Substitutions in a minibinder against an RNA-binding protein

The starting design was a 92-residue minibinder of four helices, set against an RNA-binding protein, or possibly one domain of it, from an unclassified member of Candidatus Omnitrophota. All structures and binding outcomes here were computed, not measured.

Target: MPIIIDGWNLIRSGESDIDDIEEESIESAKKLISYLKTFQETHKDAITVVFDSSREYLDLNHDNNTALSVVPARNADEYIKKYVDEIPERQRRNLRVVSSDNDIYYYAKKSYAAPIKSEEFWHKLKFKPNRHNKLKP

Starting design: SLEEELSRKLRKVIKEQFPMNPKQIEELVEYLKGVRKVLRKEGTKEAKREVLRLYLLNYFEEDGSFNEESLDEFISDLMKVFEEYERKRRRQ

A model of the two together, with the target as the first chain:
């Protein structure tokens, strides 16, 4: 399932494992990316994580050969809303939008996407499923 | 070829449901070609649909948050593609 994430909101949320001592630090962003890569070891979900950044570029040493897109944006809210608007209506039911910001959350909901509170998404990131019998065709 | 037609139709169905990049689309296409072979062992259309559902949930690692209507539509579209392929293959 495709997932778009409000990066700083997720890092700063109440269930976050990341101590963002220096607000919006590169180190905190790298920690989140590591959690997302670990999640993708057992989940085929395509992930776009959006970081609201006053800098046009953010060097996170991201590998292009993954299903993970890291997007620095001058306005993460506008980027996420545009992303939702550009998704064809039929696809939106399977688009997950991760944020606890009410403006983003309810925008996704009224657009017929599937919003997830950041605290709820942390429970998914922290859970380590035991996959003894993974089906292969 | 028949195999190229199968791949093309699978890509079309995937693109209608998911905003995936080309690499992700090709990975799912190859998975679904394997699933098609497994489905041949099931005797009824209903059994094939349930096995396909199981393989799709396993592929996406879903924990129950999948939109059920969307999954049912995707399964139905995939079943049509597989049934057409099997029909053409048997004429050979």
């Amino acid at each position: 399932m495709p997932i778009i994430i409000d990066g700083w909101n997720l890092i700063r949320s109440g269930e976050s494992d990341i101590d963002d001592i220096e607000e919006e630090s590169i180190e905190s962003a790298k920690k989140l990316i590591s959690y997302l890569k670990t999640f993708q070891e057992t989940h085929k979900d395509a992930i776009t994580v959006v970081f609201d950044s006053s800098r046009e570029y953010l060097d996170l040493n991201h590998d292009n050969n993954t299903a993970l897109s890291v997007v620095p944006a001058r306005n993460a809210d506008e980027y996420i809303k545009k992303y939702v608007d550009e998704i064809p209506e039929r696809q939106r039911r399977n688009l997950r939008v991760v944020s606890s910001d009410n403006d983003i959350y309810y925008y996704a909901k009224k657009s017929y996407a599937a919003p997830i509170k950041s605290e709820e998404f942390w429970h998914k990131l922290k859970f380590k499923p035991n996959r003894h019998n993974k089906l292969k065709p | 070829s028949l195999e190229e037609e199968l791949s093309r139709k699978l890509r079309k169905v995937i693109k209608e449901q998911f905003p995936m990049n080309p690499k992700q689309i090709e990975e799912l296409v190859e998975y679904l070609k394997g699933v098609r072979k497994v489905l041949r062992k099931e005797g009824t259309k209903e059994a094939k649909r349930e096995v396909l559902r199981l393989y799709l949930l396993n592929y996406f690692e879903e924990d129950g948050s999948f939109n059920e209507e969307s999954l049912d539509e995707f399964i139905s579209d995939l079943m049509k593609v597989f049934e057409e392929y099997e029909r053409k293959r048997r004429r050979q």

The binder's F18, P19 and F66 gathered around the target's N-terminal M1 and P2. Binder S70 hydrogen-bonded to target N94, and binder E73 formed salt bridges with target R90 and R93. The second and third helices cradled the target's tail, K134 to P137. Every substitution below was made in the binder, with the starting design as the first lead.

The first design combined P19T, E61V, E62T and E73D, and its predicted hold on the target was looser than the current lead's. In the lead, E61 and E62 had paired with target K134 and R96, salt bridges that neutral side chains cannot make. The variant could not be placed reliably, however, and no single substitution could be blamed.

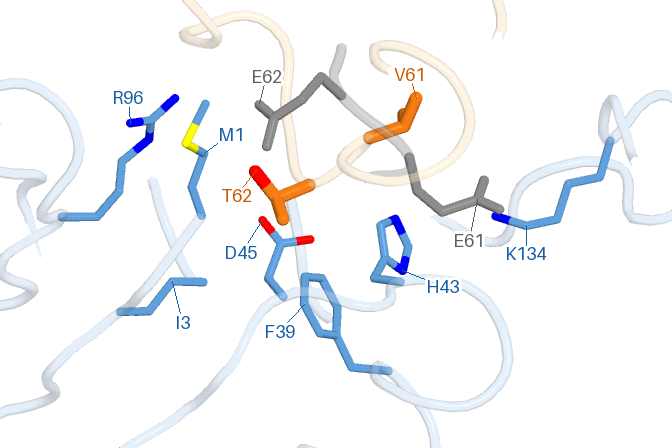
E61V and E62T near target H43, D45, R96 and K134, with old side chains in gray, new ones in orange and target residues in blue. Dashes in these pictures mark polar contacts in a single prediction; some don't hold up in repeat predictions, and the text doesn't count them.

With F60E, E61Y, E62L and E73K, predicted binding went down sharply. The binder's position was uncertain, but E73K put a positive charge where glutamate had met target R90 and R93. Repulsion may have contributed, as may the removal of the acids at binder positions 61 and 62.

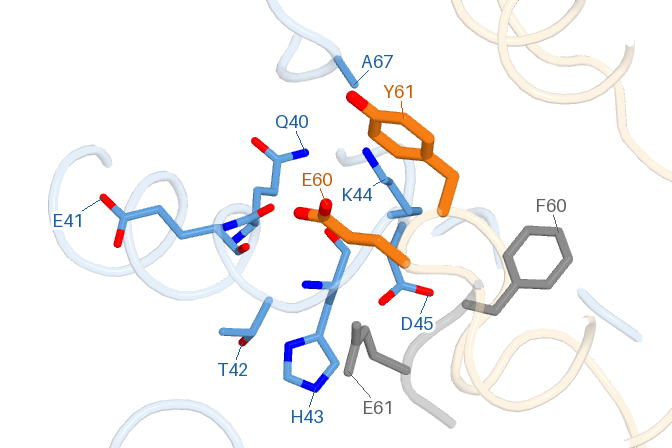
E61Y and F60E, laid onto the earlier design's pose, near target T42, H43, K44 and D45.

Relative to the current lead, a design with L54M, F60E, S65T and E73R was expected to bind worse. It gave no dependable arrangement to inspect. It again reversed the charge at binder position 73, and it added an acid where F60 had grazed target D45, both plausible costs.

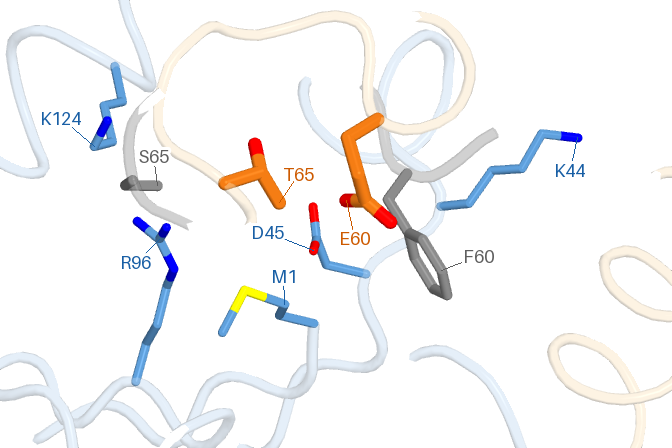
F60E and S65T with target M1, K44, D45 and R96.

According to the model, F66Y probably enhanced recognition of the target. Phenylalanine had rested against target M1, whereas the more polar tyrosine only brushed M1, N94 and R96, so local packing did not explain the gain. Elsewhere, binder Q17 and N67 gained hydrogen bonds to target R93 and N94. Binder E62 lost its salt bridge with target R96 but also escaped the like charge of target D45. The benefit may have come from this wider adjustment, and the design became the current lead.

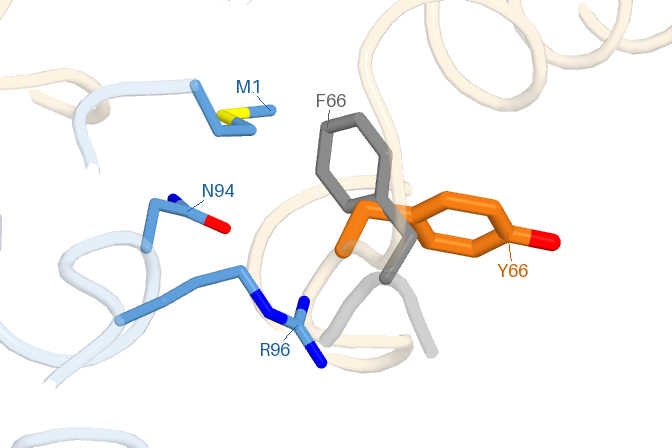
F66Y beside target M1, N94 and R96.

Together, Q17Y, N58T, S70N and D72E appeared in the predictions to compromise binding severely. Binder Q17, N58 and S70 had all made hydrogen bonds, to target R93, N94 or L135, while D72 had no regular partner. Such bonds depend on reach and angle and may have been disrupted, although the new geometry was too uncertain to tell.

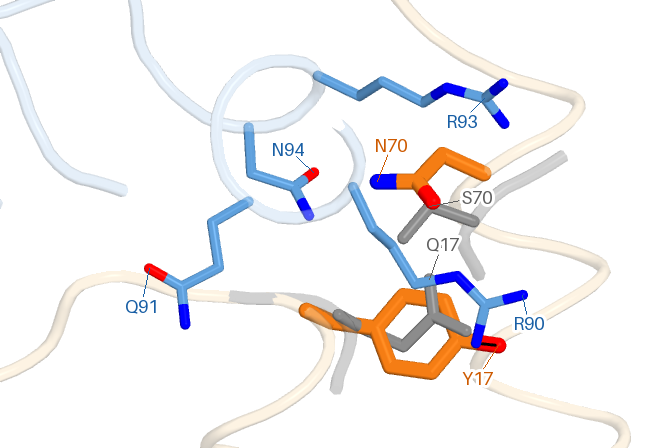
Q17Y and S70N with target R90, Q91, R93 and N94.

Introduced alone into the current lead, S70N gave a much lower predicted affinity, so it could have accounted for the previous loss by itself. Serine had hydrogen-bonded to target N94. Asparagine is also polar, but its longer amide may not have fitted the same space. No reliable placement emerged to check this.

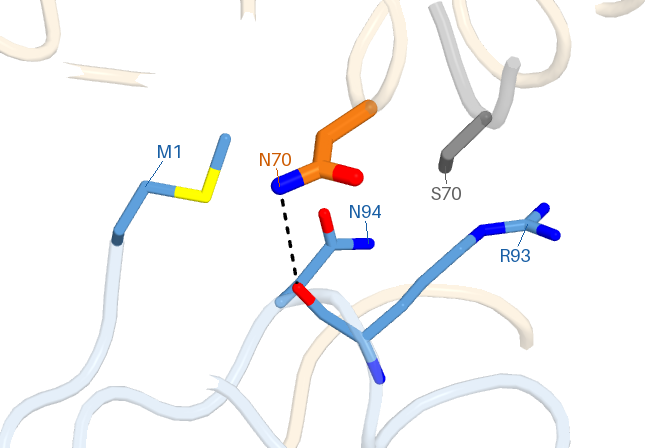
S70N near target M1, R93 and N94.

The design with E16D, P19D, E62Q and E73D had a far looser predicted hold than the current lead. How it sat was unresolved. Aspartate brought charge to the site where binder P19 had touched the nonpolar target residues P2 and I87, and E73D shortened the acid reaching toward target R90 and R93. Either could have hurt.

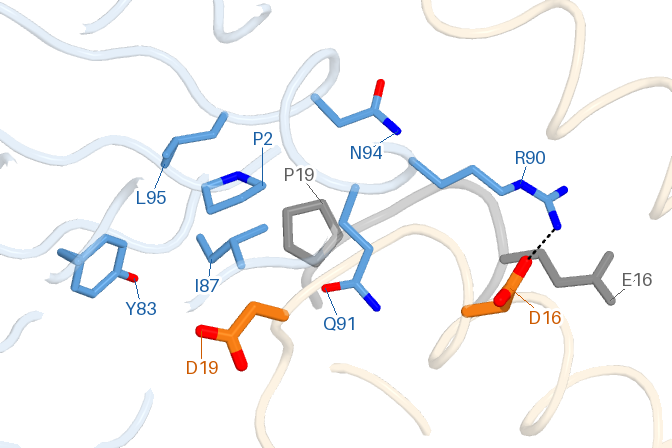
P19D and E16D near target P2, I87, R90 and Q91.

For P19K, Q24N, L54E and Y66F, computed binding fell steeply. This set undid the earlier gain at binder position 66 and put charges in place of P19 and L54, the latter having leaned on target L135. Burying a charge is costly, but with no trustworthy structure the causes could not be separated.

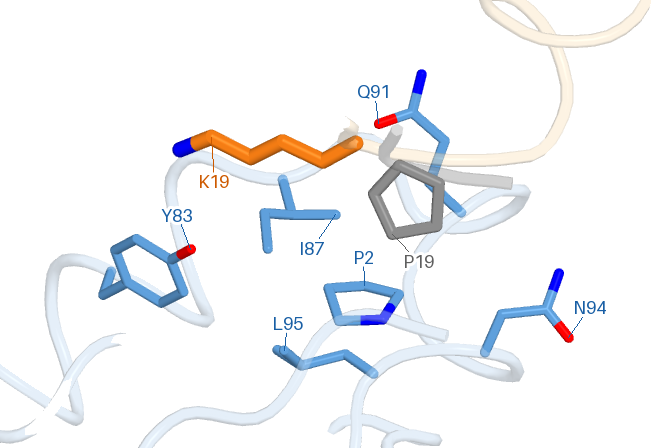
P19K with target P2, I87, Q91 and N94.

Compared with the current lead, a design carrying P19G, V38L, D63Y and G64Y was predicted to bind better. Binder G64 had only skimmed target R96, but Y64 lay against target I3, F39, R96, F121 and K124, and its backbone hydrogen-bonded to target D45. An aromatic ring suits such a mix of nonpolar groups and long basic side chains. Binder Y63 replaced an acid close to target D45 and settled against target M1 and K44. Binder G19 traded proline's packing for a backbone hydrogen bond with target M1, while L38 kept valine's contact with target P137.

The new tyrosine contacts offered a likely explanation, though none of these substitutions was tested alone. All four were carried forward in the new lead.

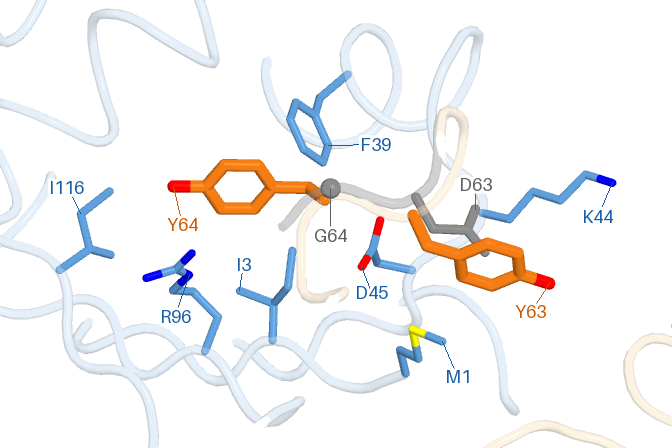
G64Y and D63Y among target M1, I3, F39, K44, D45 and R96.

In the model, Y66M probably improved recognition of the target. Both the tyrosine in this lead and the methionine contacted target M1. Around them, binder M20 took up contact with M1 as binder F60 lost it, and binder Y64 gained a hydrogen bond to target R96. Binder S65 exchanged bonds to the target backbone at M1 and N94 for one at P2. The flexible methionine may have let its neighbours settle more comfortably. This design became the current lead.

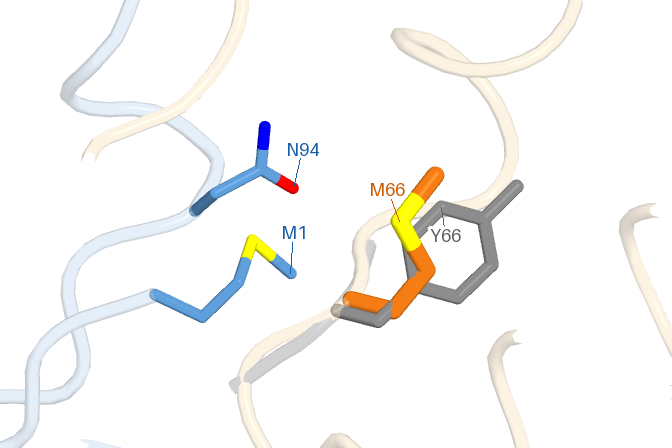
Y66M beside target M1 and N94.

E27Y appeared to weaken computed binding greatly. Glutamate had formed a salt bridge with target K44, whereas tyrosine found no lasting partner. Binder M20 also lost target M1, and binder E61 lost its bond to the backbone of target H132. The charge pairing was probably what made position 27 useful.

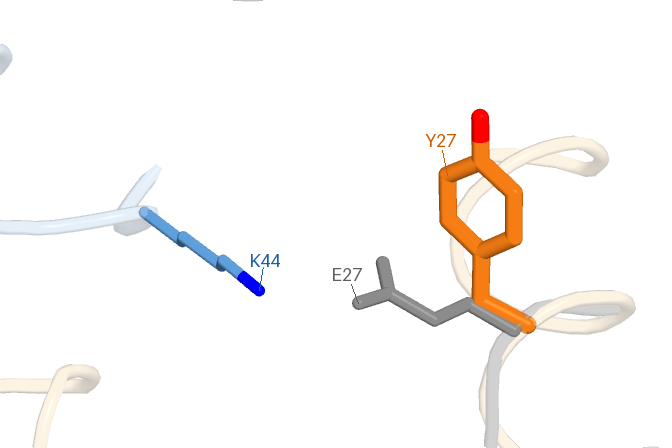
E27Y with target K44.

Placed in the current lead, E61T lowered the predicted affinity. Glutamate had lain along target R131 and H132 and hydrogen-bonded to both. Threonine made no consistent contact, presumably because it was too short to reach this part of the tail.

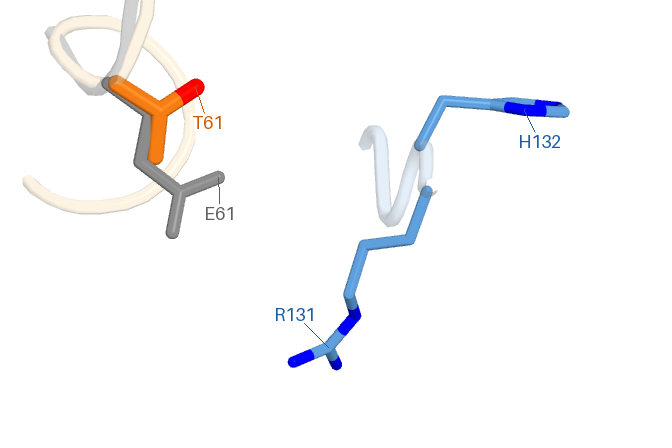
E61T near target R131 and H132.

Judged against the current lead, the G34Y design's modelled grip was far looser. Glycine had scarcely met target P137, while tyrosine both pressed against it and hydrogen-bonded to its backbone. However, binder V35 and L38 lost their contacts with P137, and binder Y31 lost its bond to target L135. The ring seemed to have displaced the tail from an existing seat, a reminder to weigh any new contact against what its neighbours give up.

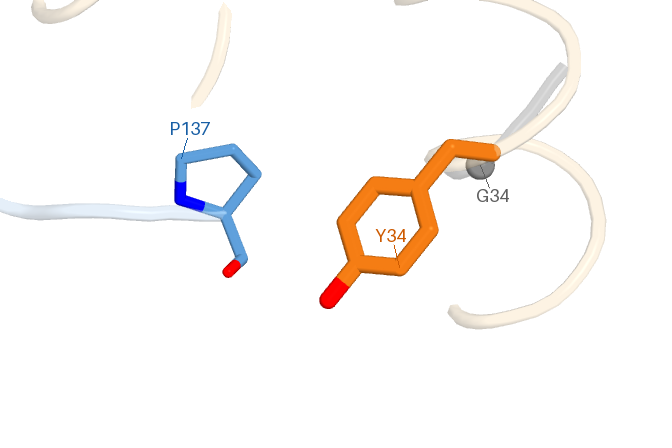
G34Y beside target P137.

With S70I, predicted binding dropped a long way. Isoleucine rested against target R93 and N94 but could not replace serine's hydrogen bond to N94. Although some contacts formed elsewhere, binder G19 and M20 both let go of target M1. Taken with S70N, this suggested that the position needed a side chain both small and polar.

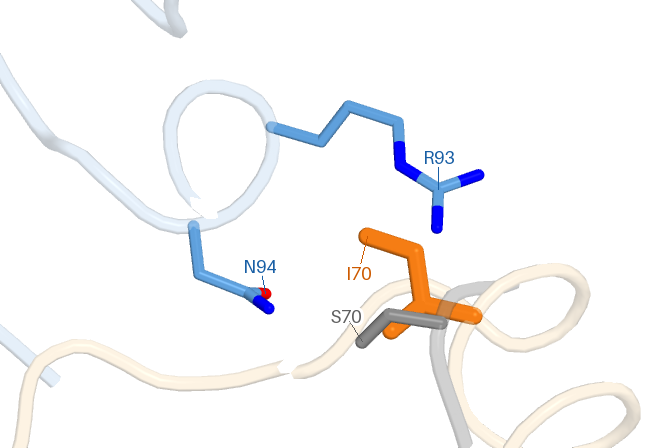
S70I with target R93 and N94.

Relative to the current lead, Y63K was expected to bind far worse. Tyrosine had covered target M1 and K44. Lysine lacks that flat surface and may have been repelled by K44, though the variant's own placement was too doubtful to show it.

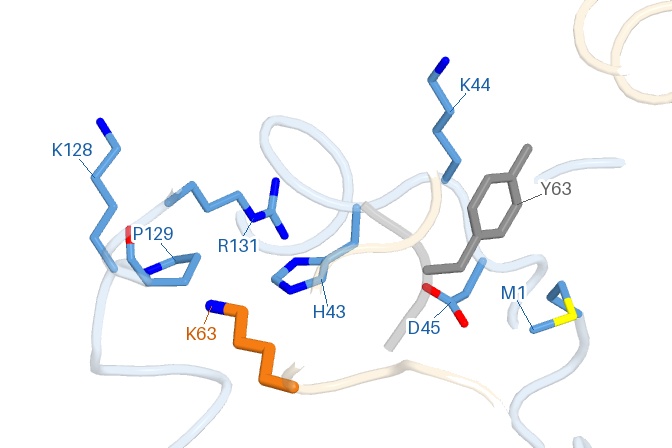
Y63K, laid onto the earlier design's pose, near target M1, H43, K44 and D45.

By the model's account, N67I probably impaired recognition of the target severely. Asparagine had sat against target R93, with a backbone hydrogen bond to target N94. No convincing complex emerged for isoleucine, whose branched, nonpolar side chain may have disfavoured the loop shape behind those contacts.

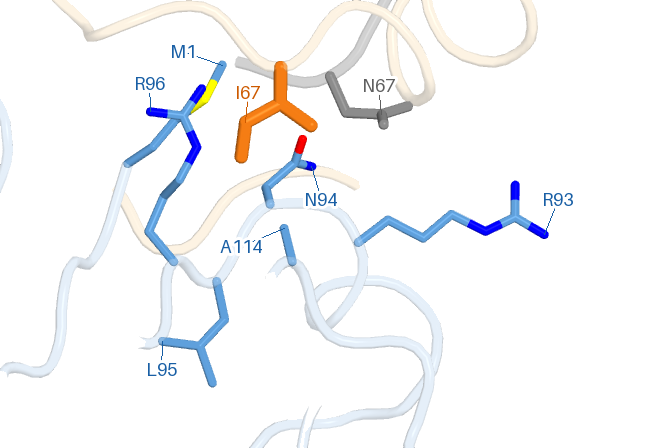
N67I near target M1, R93, N94 and R96.

The best design overall was the one produced by Y66M, which differed from the start by P19G, V38L, D63Y, G64Y and F66M. It was predicted to bind far better than the starting design, and its interface was modelled with confidence.

Final design: SLEEELSRKLRKVIKEQFGMNPKQIEELVEYLKGVRKLLRKEGTKEAKREVLRLYLLNYFEEYYSMNEESLDEFISDLMKVFEEYERKRRRQ

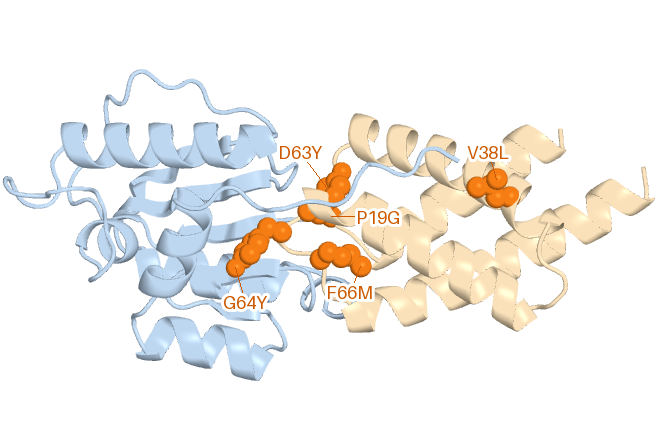
The whole final complex, with the target in pale blue, the binder in pale orange and the side chains that differ from the start as orange spheres.

Against this target, the predictions favored a binder loop fitted closely around the target's N-terminus. That meant tyrosine at binder position 64 against target I3, F39, R96 and F121, tyrosine at 63 against target M1 and K44, and methionine at 66 beside M1. Binder G19 added a backbone bond there, though it and Y64 were only tested as part of a group. Polar contacts flanked this centre, with binder N67 and the small S70 at target N94, and long acids at binder positions 27, 61 and 73 facing target K44, R131 and H132, and R90 and R93, respectively. Binder Y31, V35, L38, L54, Y55 and N58 seated the target's tail.

The predictions disfavored enlarging binder S70, putting a bulky ring at G34, lysine at 63 or isoleucine at 67, and removing the glutamates at 27 or 61. Charges at binder position 19 and a positive charge at 73 also looked best avoided, though that evidence came only from combined substitutions.